The target was a bacterial CYTH domain-containing protein.

Target sequence: MTLKVNFECSKREKVVKNLELKVPLNDYEGCINELEKMSARFECELDQTDTYFRVSSGRLKLRQMADCSELIGYHRANDQSSRLSNYQIMPVSNPSILKQILKETLGVRGLVVKKRYLWLLDNTRIHLDFVKDLGQFIELETVMQHHSIQTATNEHNQIKRRLKICSITPVGESYIDLLIDGFSR

Starting minibinder sequence: MDEDVIEEFDRFADANYGEVSPDEVYAYYLALAFERNGRAPTDEEREEAREVKHAFLARWPSPD

Backbone model:
Amino acid sequence: MTLKVNFECSKREKVVKNLELKVPLNDYEGCINELEKMSARFECELDQTDTYFRVSSGRLKLRQMADCSELIGYHRANDQSSRLSNYQIMPVSNPSILKQILKETLGVRGLVVKKRYLWLLDNTRIHLDFVKDLGQFIELETVMQHHSIQTATNEHNQIKRRLKICSITPVGESYIDLLIDGFSR
Amino acid sequence: MDEDVIEEFDRFADANYGEVSPDEVYAYYLALAFERNGRAPTDEEREEAREVKHAFLARWPSPD
């Protein structure tokens, strides 16, 4: 029996699609206990520096980490409920030169510096974020790509319930918005 | 399965960044195991498939 993998499918859509939620993390130890109870896997700790550039539409940032850098572009409404996100991500081999080009042509809006603890369950990335000058957050990112919206939503909501975060008011703003714009009315 | 298969899937993930899901990687691993061994996957092979899926999900684009 011969199994043949088709590598030519999916070339029409290059956009990453996730179902996302962000809430404040008020009880780190309790959250860890729930993650362990649901057999979520701790994967790694990440140090991320996100440089946001001034753009007329959406968000554009360069993410720098120990091993890699990425240019990330996206649009997302500041909705307090779980929401769909569409992202375009480009690996960057020379982040220093790219950062200088974008800084000089667009200008820097600001920086987000965070430590992220990455946990994994099924098709969901669970982030415990410690954001410099802002605080602690839980983010859920459930893969939508090649899943029915019902399947992804069911997984996403089940994880919300098990983490006991359904009653917490979600944060619709990105970290950069909270750091720069979210403290003024 | 062996470390060469995991490395093959890591290269597969790099080539298909954002174009296949973690569930598809899991199913593909089990299909390869079935083709090689001519029988239903064992519990060990299912655990290996979960490890490959987790490695792939860890690399899944996470822009926020």

All structures and effects described here are unverified predictions from a structural model, not measurements.

The first mutant replaced D to Q at position 10 and H to Y at position 54, a pair predicted to boost binding. Q10 only grazed target V5 and F7. H54 had rested against target R41, whereas Y54 also covered L120, L121 and D122 and hydrogen-bonded to the D122 backbone. Nearby, binder K53 gained a salt bridge to target D122. The longer, hydroxyl-tipped ring was the likelier contributor, although neither replacement was tried alone. This mutant became the baseline.

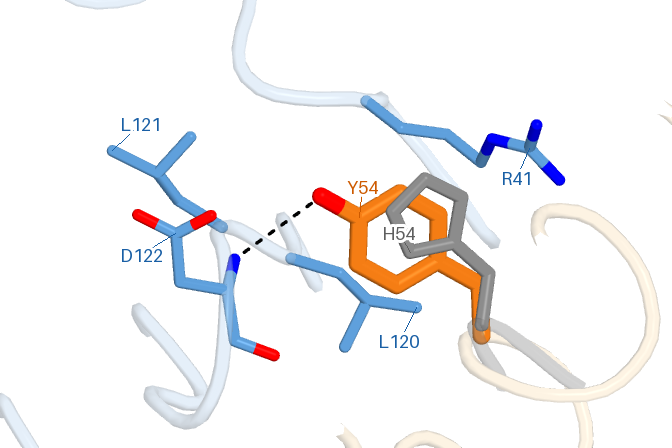
H to Y at position 54 beside target R41, L120, L121 and D122, with the old side chain gray, the new one orange and target residues blue. Each close-up shows one of several predicted models, with close polar atoms joined by dashes; only those that persist from model to model count as bonds in the text.

For L to F at position 32 with V to L at position 52, the predicted binding verdict was neutral. F32 reached target L3 and V5, which L32 had not, but L52 lost the valine's light contact with target L3, V5 and F7, and binder I6 left target L3. Hydrophobic contact seemed to have been redistributed more than increased. The baseline stayed.

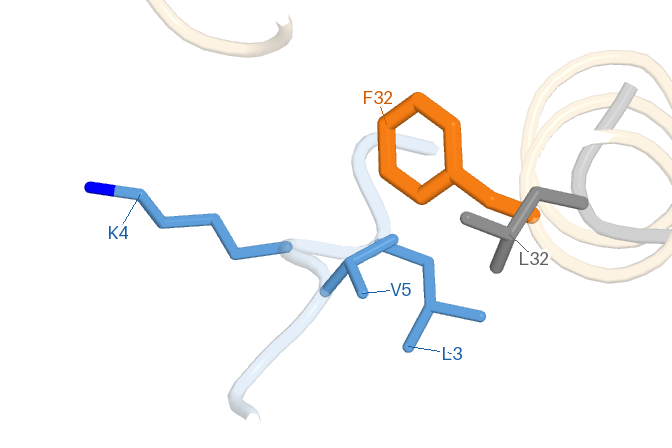
L to F at position 32, with target L3, K4 and V5.

Calculations indicated that A to S at position 55 was neutral toward complex formation. The alanine, in the third helix, had packed against target F7, while the serine merely brushed K4, V5 and F7. A small polar group was apparently tolerated here, but it was not adopted.

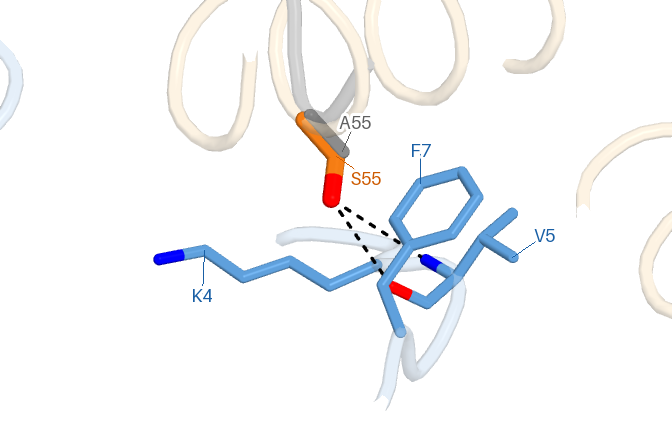
A to S at position 55, with target K4, V5 and F7.

With D to N at position 23, predicted affinity was essentially unchanged. The asparagine, in the second helix, kept the packing and backbone hydrogen bond to target N123 but lost the aspartate's side-chain hydrogen bond. The negative charge thus appeared dispensable in a residue of the same size. The baseline retained D23.

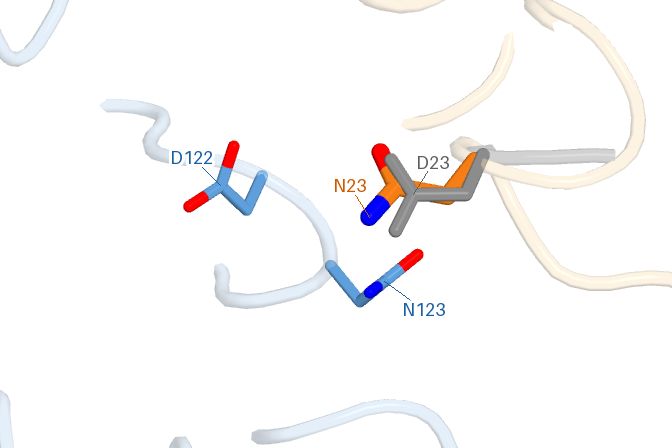
D to N at position 23, with target D122 and N123.

There was reason to expect that A to Y at position 55 with L to K at position 57 would make binding far weaker. The model could not place this mutant reliably, so its contacts were unknown. L57 had nestled against target L120, N123, T124 and R125, with a backbone hydrogen bond to R125. Lysine may have brought an unwelcome charge near that arginine, or tyrosine may have crowded the space A55 had occupied beside target F7. Both were discarded.

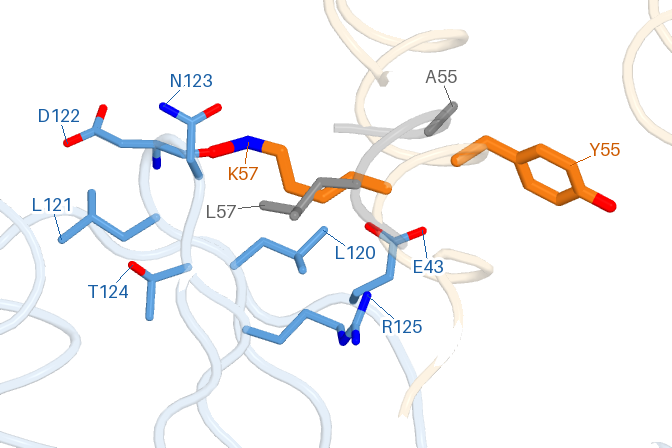
L to K at position 57 and A to Y at position 55, with target E43 and L120 through R125.

Swapped into the baseline, V to W at position 20 and Y to I at position 29 impaired predicted binding. Neither residue at position 20 held a steady target contact, and I29 lost only the tyrosine's faint touch on target L3. Elsewhere, the salt bridge from binder K53 to target D122 disappeared. The local contacts did not explain the decline, and the pair was dropped.

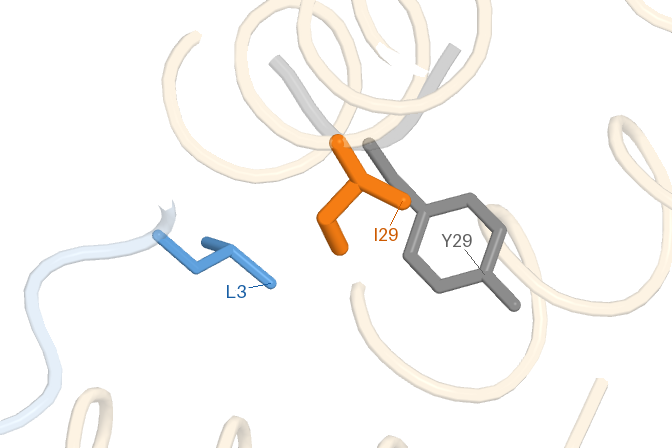
Y to I at position 29, with target L3.

The computed verdict on P to S at position 63, in the binder's tail, was neutral. Like proline, serine packed against target Y87 and kept a backbone hydrogen bond to K61. It added a hydrogen bond to target E20 and contact with Y74, but lost the backbone bond to R63. These gains and losses may have cancelled, and the baseline stood.

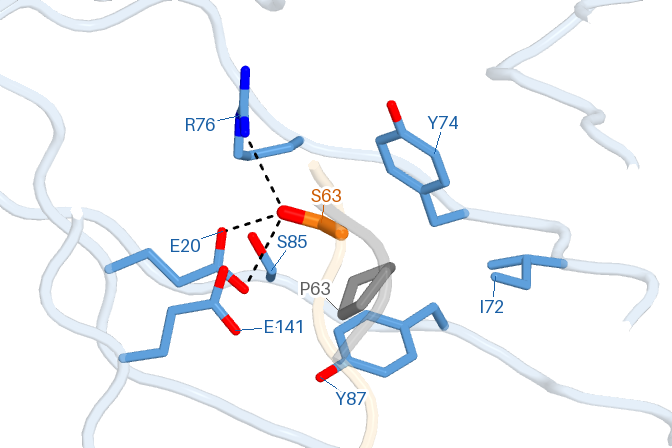
P to S at position 63, with target residues including E20, Y74 and Y87.

Calculations indicated that a mutant combining I to A at position 6, Q to D at position 10, E to A at position 24 and Y to H at position 54 disfavored complex formation. The restored H54 hydrogen-bonded to target R41 but no longer reached L120, L121 or D122, and the binder's K53 salt bridge vanished. A6 loosened the packing on target L3, while positions 10 and 24 had only marginal contacts to lose. The result was consistent with a useful tyrosine at position 54, without isolating it. None was kept.

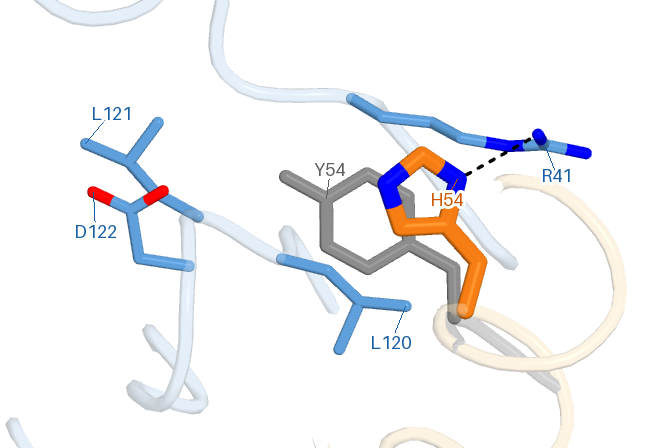
Y to H at position 54, with target R41, L120, L121 and D122.

With E to D at position 24, R to K at position 50, F to H at position 56 and A to K at position 58, predicted affinity stayed about level, although the binder shifted on the target. K58 formed a salt bridge with target E43, which alanine had only packed against, and reached L118. K50 avoided the arginine's close approach to the like-charged target R41, and D24 remained peripheral. H56, however, lost the phenylalanine's contact with target F7. Better charge pairing may have offset poorer packing, and the baseline was unchanged.

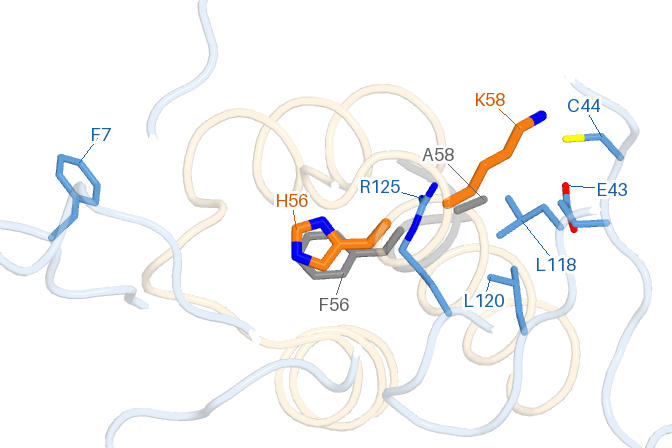
A to K at position 58 and F to H at position 56, with target residues including F7, E43 and L118.

There was reason to expect much weaker binding from D to Q at position 14, E to K at position 44, V to T at position 52 and L to N at position 57. N57 hydrogen-bonded to target R125 and the backbone of D122 and T124, but of the leucine's packing partners it retained only L120. Binder Y54 and A58 lost their hydrogen bonds to target D122 and R125, respectively. Q14 gave up a backbone bond to target R12, T52 packed on V5, and K44 made no lasting contact. New polar bonds were apparently a poor exchange for the leucine's fit, though the other replacements may have contributed. The mutant was rejected.

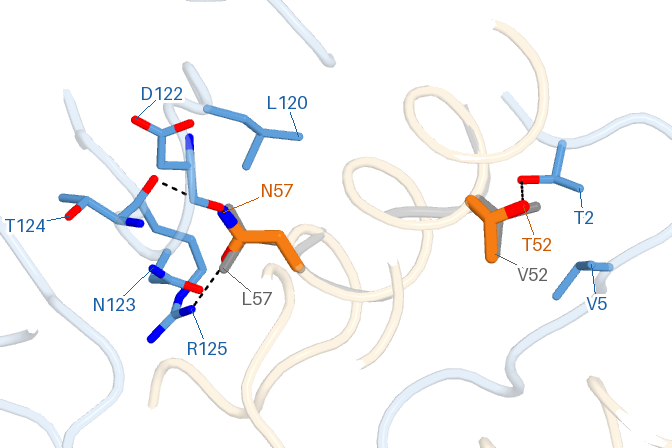
L to N at position 57 and V to T at position 52, with target residues including V5, L120, D122, T124 and R125.

Introduced together, P to A at position 22, Y to F at position 29, E to M at position 47 and Y to F at position 54 impaired modelled binding. F54 still lay against target R41 and L120 but, lacking the hydroxyl, lost the bond to the D122 backbone. A22 gave up the proline's packing on target N123 and V143, while F29 and M47 shed only faint contacts. The losses at positions 54 and 22 were both plausible causes. The baseline remained.

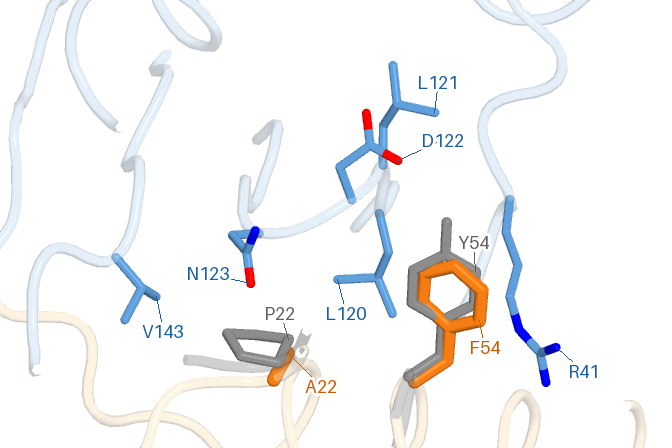
Y to F at position 54 and P to A at position 22, with target R41, L120 through N123, and V143.

For F to A at position 9, the predicted verdict was neutral. Removing the ring from the first helix abolished its contact with target F7, which therefore seemed to contribute little in this baseline. F9 was nevertheless retained.

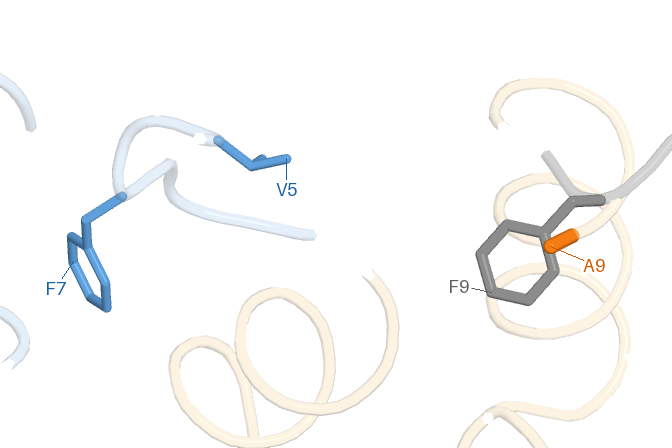
F to A at position 9, with target V5 and F7.

Calculations indicated that R to Y at position 50, L to T at position 57, A to F at position 58 and D to H at position 64 together strongly disfavored complex formation. No dependable binding arrangement emerged, so new contacts could not be assessed. Threonine was probably too short to fill the leucine's place beside target L120, and a ring at position 58 might have crowded target E43. The cause could not be isolated, and the mutant was set aside.

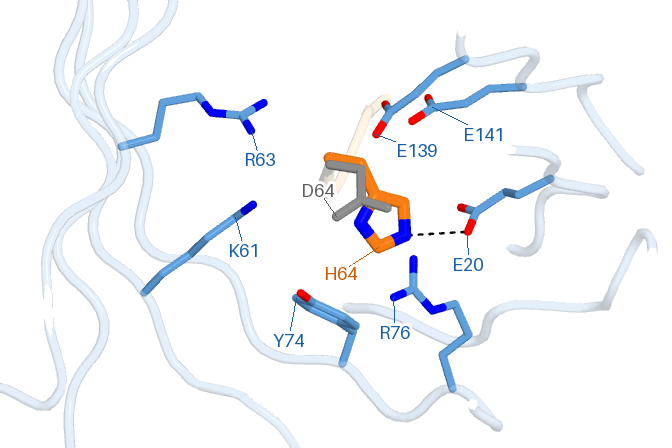
D to H at position 64, with target residues including E20, R63, R76 and E139.

With V to L at position 52, F to Y at position 56, P to I at position 63 and D to H at position 64, predicted affinity was higher. I63 extended the proline's contact with target Y87 to I72, Y74 and I89, a pocket suited to a branched hydrocarbon. D64 had formed salt bridges with target K22 and R76 but sat close to the acidic E20 and E139. H64 gave up those bridges, removed the like-charge conflict and hydrogen-bonded to E20, keeping the backbone bonds to target R63 and R116. Histidine here was therefore unlikely to explain the preceding decline by itself.

L52 now packed against target L3, V5 and F7, as it had not when paired with F32, and Y56 preserved the contact with F7. Binder Y17 also settled against target F7, E8 and C9. The gain belonged to the set as a whole, which became the baseline.

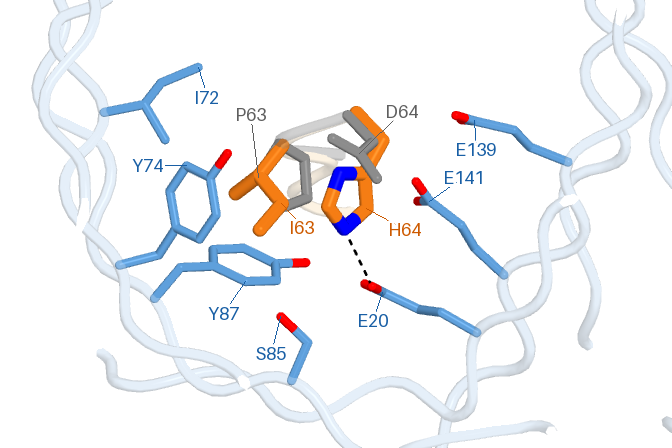
D to H at position 64 and P to I at position 63, with target residues including E20, I72, Y74, Y87 and E139.

There was reason to expect that S to T at position 21 would make binding stronger. This loop serine had only skimmed target N123, V143, Q145 and H147, whereas threonine packed against V143, probably through its added methyl group. Binder Y17 also exchanged contact with target E8 for R12, and binder E51 lost its salt bridge to target R41. As a lone replacement, T21 could be credited with the gain, and it entered the baseline.

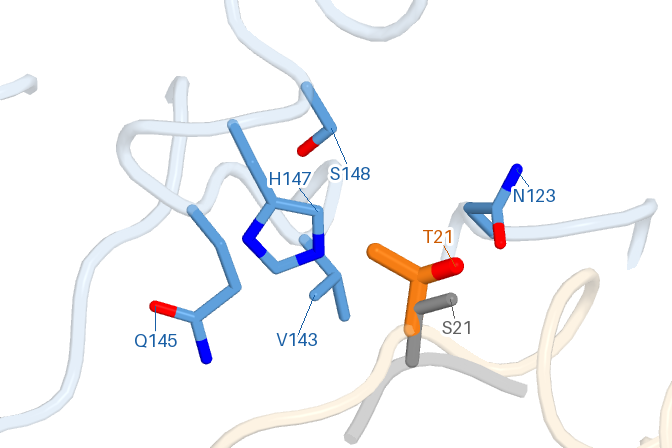
S to T at position 21, with target N123, V143, Q145, H147 and S148.

Swapped into that baseline, F to I at position 9 and D to E at position 23 severely impaired predicted binding. I9 lost the ring's packing on target V5 and F7, and binder L52 also left F7. E23 lost the side-chain hydrogen bond to target N123 and pressed against the acidic D122. Since A9 and N23 had each been tolerated, crowding of like charges by the longer glutamate was a plausible cause, though F9 may have mattered more in the newer baseline. Neither was kept.

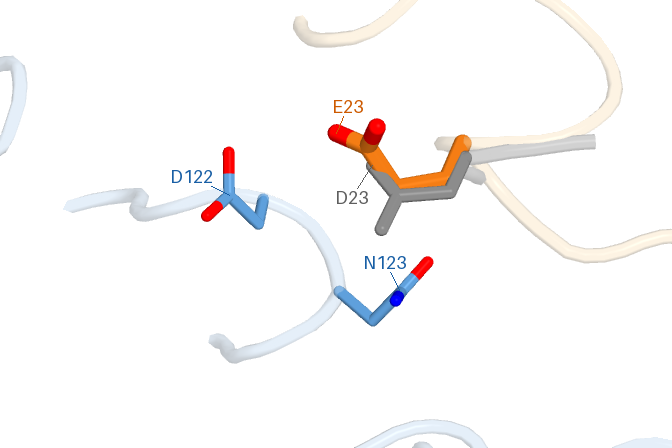
D to E at position 23, with target D122 and N123.

The best design was thus the T21 mutant, which also carried Q10, L52, Y54, Y56, I63 and H64. It was predicted to bind far better than the start, with a confidently modelled interface.

Final sequence: MDEDVIEEFQRFADANYGEVTPDEVYAYYLALAFERNGRAPTDEEREEARELKYAYLARWPSIH

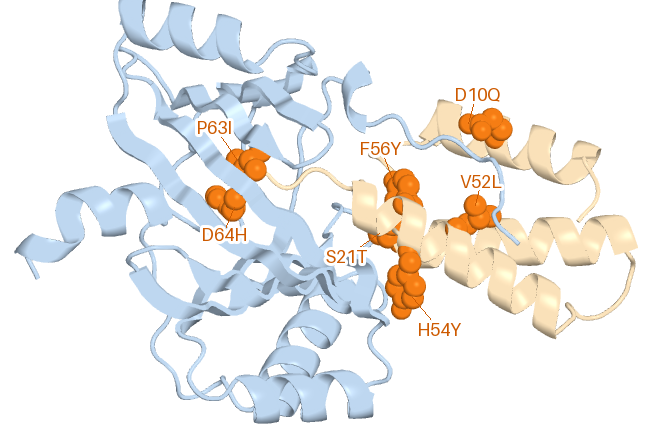
The final complex, with the target pale blue, the binder pale orange and side chains that differ from the start as orange spheres.

Overall, the predictions favored a third helix presenting L57 and Y54 to the target's L120 to R125 segment, the leucine for packing and the tyrosine for both packing and a backbone hydrogen bond, with binder K53 pairing with target D122. They favored hydrophobic or aromatic residues at binder positions 17, 52 and 56 around target F7, and compact T21 and P22 against target V143. In the tail, the preferred combination placed a branched hydrophobic residue at position 63 against target I72, Y74 and Y87, and a nonacidic hydrogen-bonding residue at position 64 beside target E20. Binder position 23 accepted a short polar side chain next to target N123, and position 55 a small one.

The changes to avoid, all inferred from combined replacements, were polar or charged residues at position 57, loss of the tyrosine at position 54, a longer acid at position 23 and, less certainly, bulky rings at positions 55 and 58.